An antibody Fv against a CdiI immunity protein domain

The surface our antibody covers is made mostly of loops, with exposed acidic and basic side chains scattered among a few nonpolar ones. It belongs to a CdiI immunity protein domain-containing protein from Allonocardiopsis opalescens. Every structure and outcome here comes from computation, and none from experiment.

Here is the target: MAQTAADDWRVDPWMPYRELLHVVEWFYNPDVARPDGPAALRRLVYAVEHRGAVSSRHDIPRFLAELRSALHDPGRVRPGALKDAAAYTDEDDAAFLVRVWCDIYPDRPCPLGG

And here is the starting Fv: VH: EVQLQQSGPVLVKPGASVKISCKASGYDFTGHYIHWVRQSNGKSLEWIGRIFPSDGGKSYKHNFKDKASLTVDKSSSTAYMELHSLTSEDSAVYYCARLPPGYWGQGTTLTVSS VL: QAVVTQESALTTSPGETVTLTCRSSTGADAEDYRFNWVQEKPDHLFTGLIAGTDDRVPGVPARFSGSLIGDKAALTITGAQTEDEAIYFCALLYNGVLVFGGGTKLTVL

This is the structural model for those sequences.
Amino acid sequence: MAQTAADDWRVDPWMPYRELLHVVEWFYNPDVARPDGPAALRRLVYAVEHRGAVSSRHDIPRFLAELRSALHDPGRVRPGALKDAAAYTDEDDAAFLVRVWCDIYPDRPCPLGG
Amino acid sequence: EVQLQQSGPVLVKPGASVKISCKASGYDFTGHYIHWVRQSNGKSLEWIGRIFPSDGGKSYKHNFKDKASLTVDKSSSTAYMELHSLTSEDSAVYYCARLPPGYWGQGTTLTVSS
Amino acid sequence: QAVVTQESALTTSPGETVTLTCRSSTGADAEDYRFNWVQEKPDHLFTGLIAGTDDRVPGVPARFSGSLIGDKAALTITGAQTEDEAIYFCALLYNGVLVFGGGTKLTVL
Repeated sequence: MAQTAADDWRVDPWMPYRELLHVVEWFYNPDVARPDGPAALRRLVYAVEHRGAVSSRHDIPRFLAELRSALHDPGRVRPGALKDAAAYTDEDDAAFLVRVWCDIYPDRPCPLGG
Repeated sequence: EVQLQQSGPVLVKPGASVKISCKASGYDFTGHYIHWVRQSNGKSLEWIGRIFPSDGGKSYKHNFKDKASLTVDKSSSTAYMELHSLTSEDSAVYYCARLPPGYWGQGTTLTVSS
Repeated sequence: QAVVTQESALTTSPGETVTLTCRSSTGADAEDYRFNWVQEKPDHLFTGLIAGTDDRVPGVPARFSGSLIGDKAALTITGAQTEDEAIYFCALLYNGVLVFGGGTKLTVL
């Protein structure tokens, strides 16, 4: 019998892509995110990459590495975990991840995951 | 204007099941969680669970997993909570809410009496 | 496992500034959590006031504001009015579970 989605990735310290999941929850989940969540994430990434900022809440370098890896192969993220974390309405995980990348880097080509 | 309209009060005997409805209007129903909360005698609030209408994904507070079943009907923008195996301890006012918490239904009084 | 703690009761007077607080037992930095504030008036009338710790819900009077003070969430009413007499619940979304405090009864005399 299926449990709730994700088998609660939030409490599993060994969950692959855990930082990706926490960041998309914080900035995209409608129960968690502020209305300007995606823009706030873009500003935070810019500050980390260009101004030497360090976030106390999020490991942005690790998040970006996990995002790039998941864009390349979304199947490596546990099925259902991204949907549970972000509560996105996109067609699937791949479409959502592309949107996240494009929200962060609007002036760069989107990575082609497939 | 965001509105959550709940079904009317219910009087049932112990052991029965009931289904409470929550009709949403004034916003994109599929993009926001519907939360269910009850207030028993006294002033305490108990969170029961939440459901994401886009995909029916749901989660429950531990002690309500066998008591409540959450569903949605996207075509009518209506969320439902079915409560099972009712006892007098389940007598309470039950609310649906769109959280983070701007909009609450008017409440549905459930009385379980022999 | 999280427990959310609020003052059980506070008294203020019209025109005064009052601050209600909300603390989580998890011990995490308050900026790591999303706190929400809900007002209950007589006849079980619930109105959301603050979402996301400091976002005022549309239509809520400007005298209500939310903030973080250290590891606590705070609801401040600047210039309290007699109609603000109510019970105020804090709610924390933690690990996908919503946890309510016990509520603060605010009396305005």

Residues are numbered sequentially along each chain. At the outset, heavy-chain Tyr33 and Phe52 rest on target Pro30 and Ala87, while heavy-chain His35 and Arg50 hold target Asp31. Acidic light-chain residues pair with target Arg34 and Arg57. Each round modifies the current lead and is judged against it.

We begin with heavy-chain Y33H/F52V, which is predicted to diminish binding sharply. Both rings, in CDR-H1 and CDR-H2, lie on target Pro30 and Ala87. Shrinking them together may leave that patch poorly covered, but the variant has no reliable pose to check. We keep the starting design.

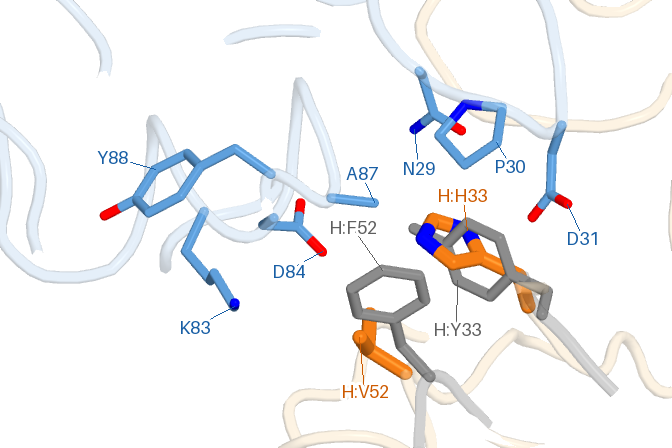
Heavy-chain Y33H/F52V near target Pro30, Asp31 and Ala87, with old side chains gray, new ones orange and target residues blue. Only one of the repeated predictions is pictured each time, with dashes for its possible hydrogen bonds; the discussion ignores those that don't recur across predictions.

Round two, light-chain N95R, is predicted to boost binding and becomes the current lead. This CDR-L3 position packs against target Arg10 both before and after. Arginines can stack despite their shared charge, but the contacts do not really explain the gain.

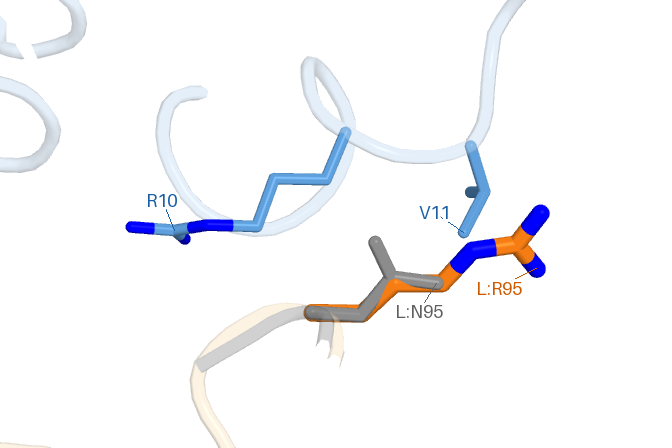
Light-chain N95R beside target Arg10 and Val11.

Next comes heavy-chain S59A with light-chain R95K. Predicted binding is diminished, so the lead stands. Heavy-chain Ser59 only grazes target Gln3, while light-chain Arg95 lies against target Arg10. Lysine keeps the charge without the flat guanidinium group, which might matter, though we have no dependable pose and cannot separate the replacements.

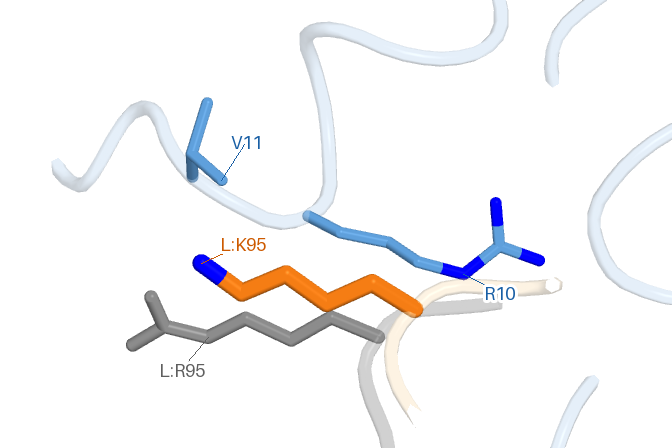
Light-chain R95K with target Arg10 and Val11.

Round four combines heavy-chain Y33F/F52V with light-chain Y33G and is predicted to diminish binding greatly. In the lead, heavy-chain Tyr33 hydrogen-bonds to target Asn29, which phenylalanine cannot do. The other replacements remove a ring from target Pro30 and another from the edge of target Trp26. No convincing complex emerges, and we discard the set.

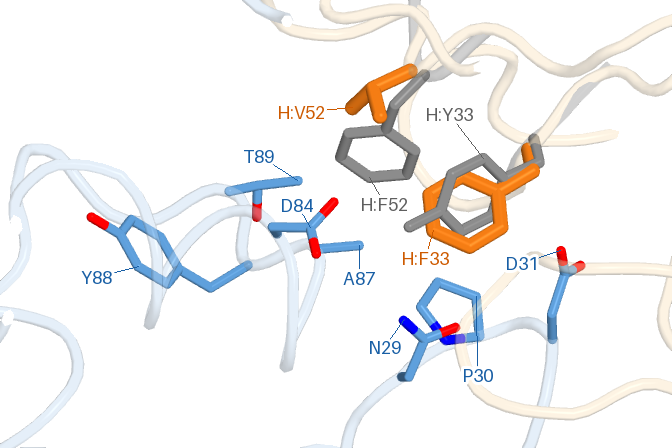
Heavy-chain Y33F/F52V laid onto the earlier pose, near target Asn29, Pro30 and Ala87.

For heavy-chain G31L/Y33W/F52P, the prediction is greatly diminished binding. Leucine and tryptophan add bulk beside target Pro30, while proline removes a packing ring and constrains the CDR-H2 backbone. Crowding or loop distortion is plausible, but the placement is too uncertain to tell. The lead is unchanged.

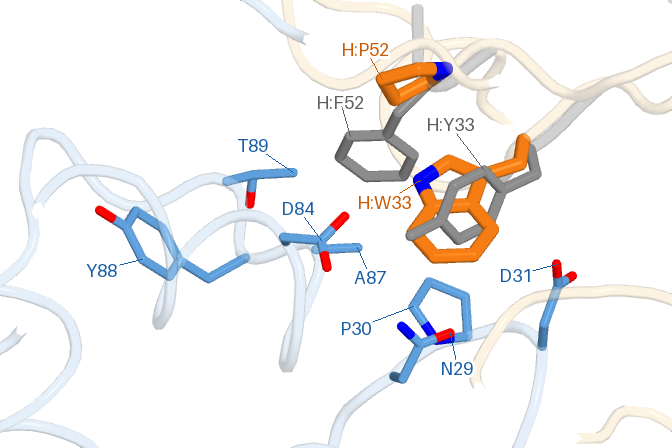
Heavy-chain Y33W/F52P laid onto the earlier pose, near target Pro30, Asp31 and Ala87.

Round six, heavy-chain Y33M with light-chain L93D/R95K, is predicted to diminish binding severely and is dropped. Methionine gives up the tyrosine's hydrogen bond to target Asn29, and lysine again replaces the arginine beside target Arg10. Light-chain Leu93 packs on target Asp31, so an aspartate there could bring negative charges together. Without a trustworthy pose, that remains an inference.

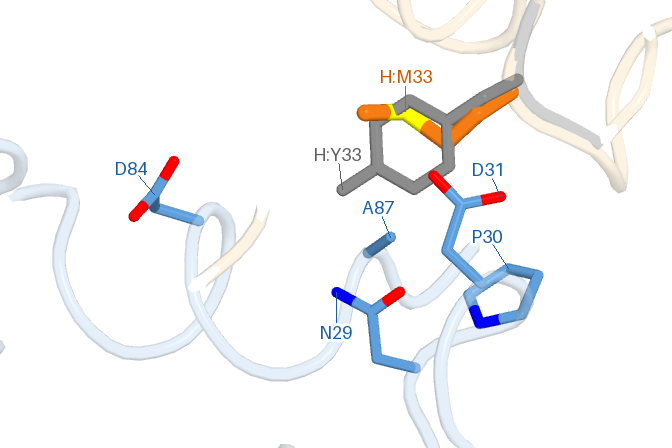
Heavy-chain Y33M laid onto the earlier pose, beside target Asn29, Asp31 and Asp84.

Now take heavy-chain F52Y/G57R with light-chain G52A. Modelled binding is much diminished, and the lead stays. Heavy-chain Phe52, on target Pro30, Ala87 and Thr89, gains only a hydroxyl. Heavy-chain Gly57 has no steady contact, and light-chain Gly52 just brushes target Arg34. These contacts offer no clear cause, and the variant finds no settled position.

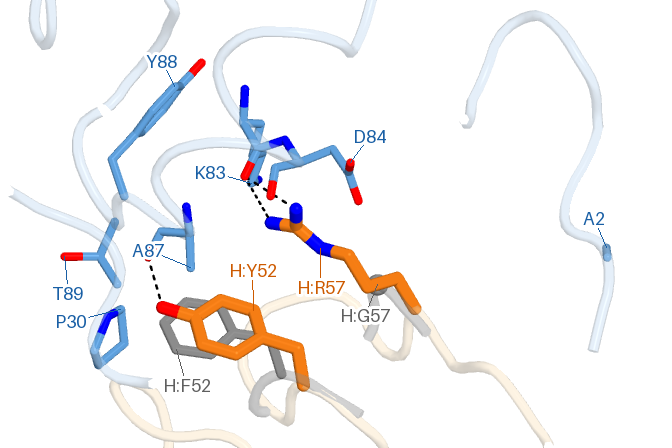
Heavy-chain F52Y/G57R near target Pro30, Lys83, Ala87 and Thr89.

Heavy-chain R50D/P100E with light-chain R34S, our eighth round, is predicted to diminish binding steeply. Heavy-chain Arg50 forms a salt bridge with target Asp31, and heavy-chain Pro100 packs against the same residue, so making both acidic probably invites repulsion. Serine is also too short to reproduce light-chain Arg34's packing on target Trp26 and Val32. The pose is unresolved, and nothing carries forward.

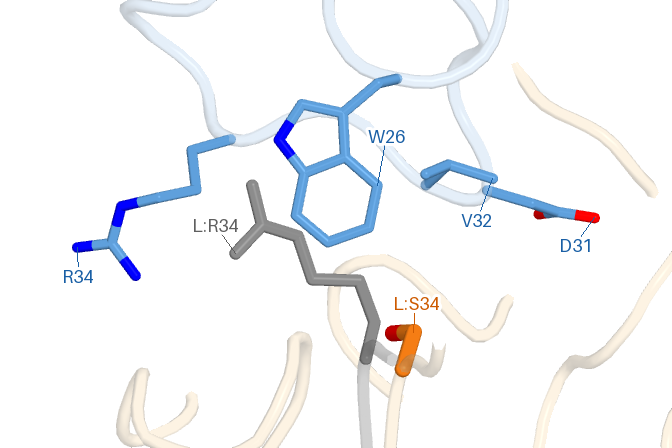
Light-chain R34S laid onto the earlier pose, near target Trp26, Val32 and Arg34.

Round nine brings heavy-chain Y33V/S59D and light-chain L93R, and predicted binding is far weaker. Valine cannot match the tyrosine's reach toward target Asn29 and Pro30, and aspartate adds a charge near target Gln3. Arginine at light-chain 93 might seem to suit target Asp31, but this combination yields no credible pose. We keep the lead.

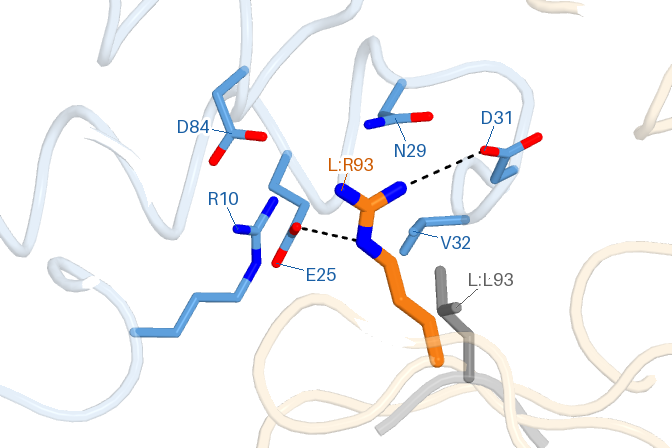
Light-chain L93R among target Arg10, Glu25, Asp31 and Val32.

With heavy-chain Y33K and light-chain D54N/D55S, we see a predicted boost in binding, and this becomes the current lead. Heavy-chain Lys33 leaves the tyrosine's contacts around target Pro30 and reaches target Asp84, forming a salt bridge and a hydrogen bond to its backbone, despite nearby target Arg10. Heavy-chain Arg50 also switches from target Asp31 to Asp84. Target Lys83 loses its salt bridge to heavy-chain Asp55 but gains packing from heavy-chain Phe52 and a hydrogen bond from heavy-chain Ser54.

In CDR-L2, both salt bridges to target Arg34 disappear: light-chain Asn54 hydrogen-bonds to it instead, and Ser55 makes no steady contact. The new pairing around target Asp84 may outweigh those losses, although no replacement is tested alone.

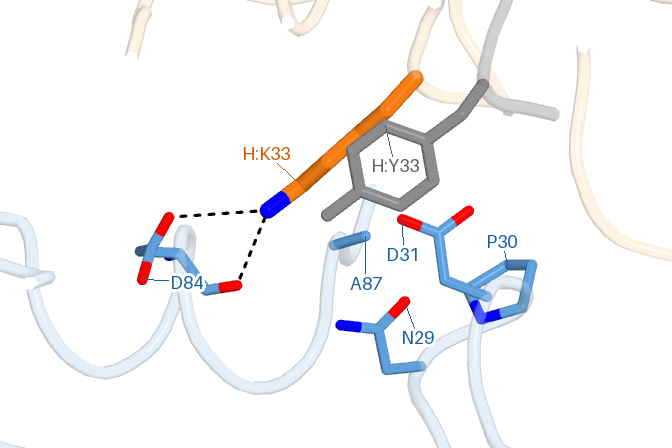
Heavy-chain Y33K with target Asn29, Pro30, Asp31 and Asp84.

Round eleven, light-chain Y33W/L93Y, is predicted to boost binding, and we carry both forward. The tyrosine at light-chain 33 only skims target Trp26, whereas tryptophan hydrogen-bonds to that residue's backbone and packs across target Trp26, Phe27, Val32 and Arg34. Light-chain Tyr93 keeps the leucine's contact with target Asp31, extends to Val32 and hydrogen-bonds to Glu25. Large rings bearing a hydrogen-bond donor seem to suit this partly greasy, partly polar surface, though we cannot divide the credit.

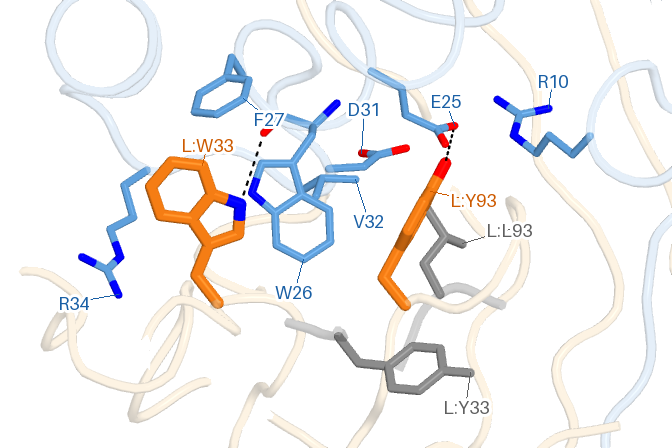
Light-chain Y33W/L93Y against target Glu25, Trp26, Phe27 and Val32.

We then try heavy-chain H35N with light-chain D29L, which is predicted to diminish binding drastically. Heavy-chain His35 packs on and hydrogen-bonds to target Asp31, and the shorter asparagine may not reach. Leucine cannot preserve light-chain Asp29's salt bridge to target Arg57. Either loss could be responsible, and no stable pose is found. The lead holds.

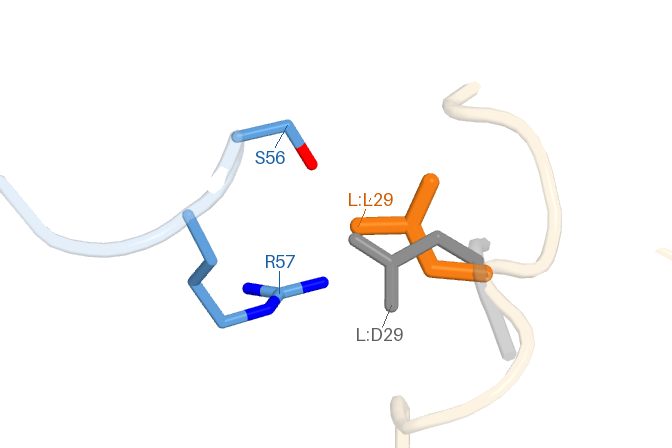
Light-chain D29L beside target Ser56 and Arg57.

Heavy-chain P100G with light-chain S55D gives a predicted boost in binding and becomes the current lead. Locally, little is gained. The CDR-H3 proline packs on target Pro30 and Asp31, whereas glycine hardly meets Pro30, and the restored light-chain Asp55 only grazes target Pro35. The additions lie at the target's N-terminus: heavy-chain Tyr60 makes a backbone hydrogen bond with target Ala6, and light-chain Ala2 and Val99 engage target Gln3. A more flexible CDR-H3 may let the Fv settle differently, but that link is indirect.

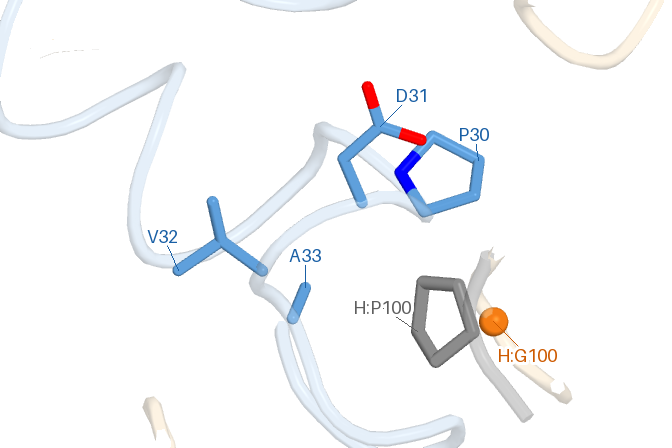
Heavy-chain P100G near target Pro30, Asp31 and Val32.

Round fourteen joins heavy-chain F52S to light-chain R34I/G52W, and predicted binding is about unchanged. Light-chain Trp52 covers target Val32 through Pro35 and hydrogen-bonds to the backbone of target Pro30 and Ala33. Light-chain Ile34 keeps the contact with target Trp26, adds Val32 and removes a positive charge near target Arg57. However, heavy-chain Ser52 abandons target Lys83 and Ala87, and some neighboring contacts go too. Gains and losses appear to cancel, so we retain the lead.

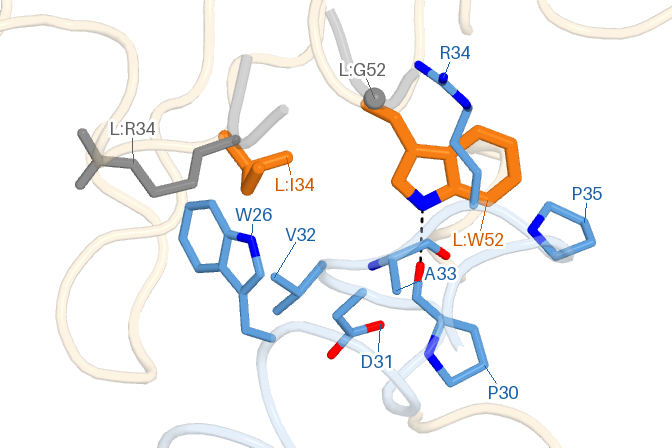
Light-chain R34I/G52W with target Trp26 and the loop from Pro30 to Pro35.

Heavy-chain K33N with light-chain N54W/V97Q leaves modelled binding much the same and is not adopted. Heavy-chain Asn33 trades target Asp84 for a hydrogen bond to target Asp31, so lysine is not the only workable choice. Light-chain Trp54 packs on target Arg34 in place of a hydrogen bond, and light-chain Gln97 loses the valine's packing on target Gln3 through Ala5. The pose shifts and other N-terminal contacts fall away, perhaps offset by light-chain Asp55 regaining its salt bridge to target Arg34.

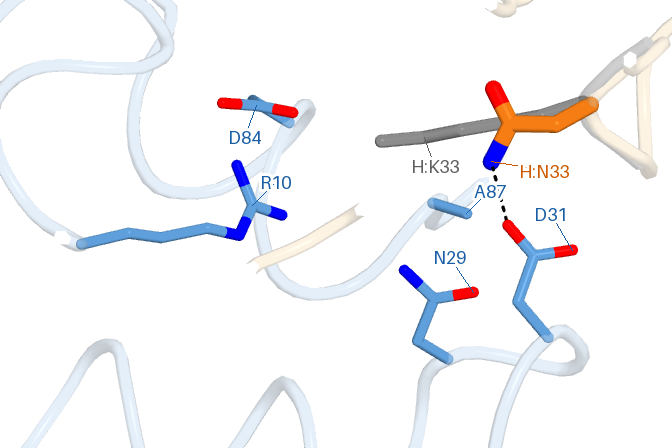
Heavy-chain K33N near target Arg10, Asp31 and Asp84.

Round sixteen is light-chain D32S, with no appreciable predicted effect on binding. Its salt bridge to target Arg57 becomes a hydrogen bond, and light-chain Glu31 picks up hydrogen bonds to target Ser56 and the Arg57 backbone, while some packing on target Gln3 is lost. This CDR-L1 position apparently does not need its charge. We stay with the lead.

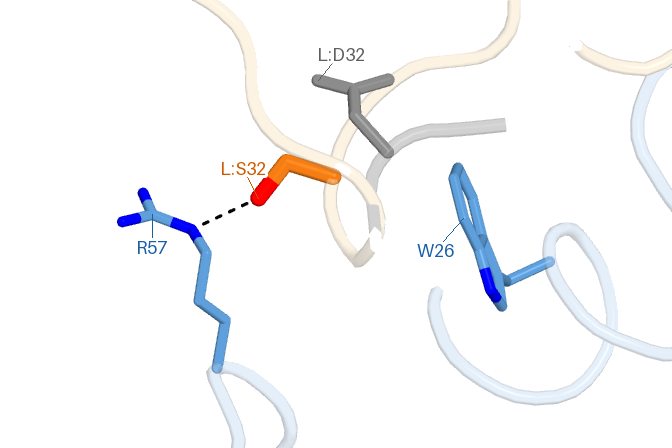
Light-chain D32S near target Trp26 and Arg57, with the old binder laid onto the new pose.

For heavy-chain R50Y with light-chain G52Y, predicted binding holds roughly level, and the lead remains. Heavy-chain Tyr50 swaps salt bridges to target Asp8 and Asp84 for hydrogen bonds to target Arg10 and Asp84, removing a close pairing of positive charges. Light-chain Tyr52 lies along target Val32 through Arg34, much as tryptophan does. But the pose moves and several N-terminal contacts are lost, which may cancel the benefit.

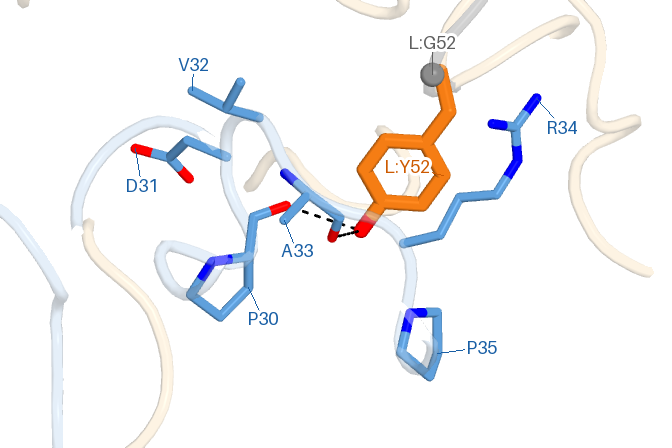
Light-chain G52Y along target Pro30 through Pro35.

The best design overall is therefore the lead from round thirteen, carrying heavy-chain Y33K/P100G and light-chain Y33W/D54N/L93Y/N95R. Its interface is confidently modelled, and it is predicted to bind far better than the start.

Its sequence is: VH: EVQLQQSGPVLVKPGASVKISCKASGYDFTGHKIHWVRQSNGKSLEWIGRIFPSDGGKSYKHNFKDKASLTVDKSSSTAYMELHSLTSEDSAVYYCARLGPGYWGQGTTLTVSS VL: QAVVTQESALTTSPGETVTLTCRSSTGADAEDWRFNWVQEKPDHLFTGLIAGTNDRVPGVPARFSGSLIGDKAALTITGAQTEDEAIYFCALYYRGVLVFGGGTKLTVL

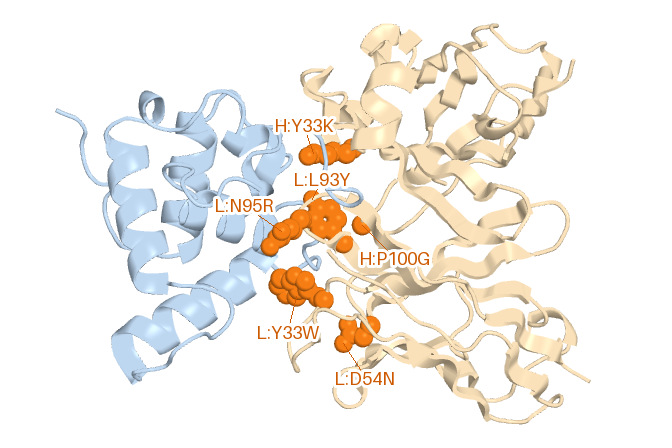
The whole final complex, with the target pale blue, the binder pale orange and side chains that differ from the start as orange spheres.

So what does this target want? The predictions favor large aromatic hydrogen-bond donors at light-chain 33 and 93, covering target Glu25, Trp26, Phe27 and Val32. They favor positive or hydrogen-bonding side chains at heavy-chain 33 and 50, facing target Asp84 or Asp31. Glycine at heavy-chain 100 accompanies a closer hold on the target's N-terminus, where light-chain Val97 and Val99 pack. Arginine at light-chain 95 is favored over asparagine, for reasons that remain unclear.

The predictions also support keeping heavy-chain His35 on target Asp31 and light-chain Asp29 on target Arg57, though these are only tested together. Around target Arg34, polar contacts and aromatic packing both appear acceptable. What they disfavor are combinations that put acidic side chains against target Asp31, or that replace heavy-chain Tyr33 with a nonpolar residue. Since most replacements come in groups, these are computed preferences, and whether any design really binds remains unknown.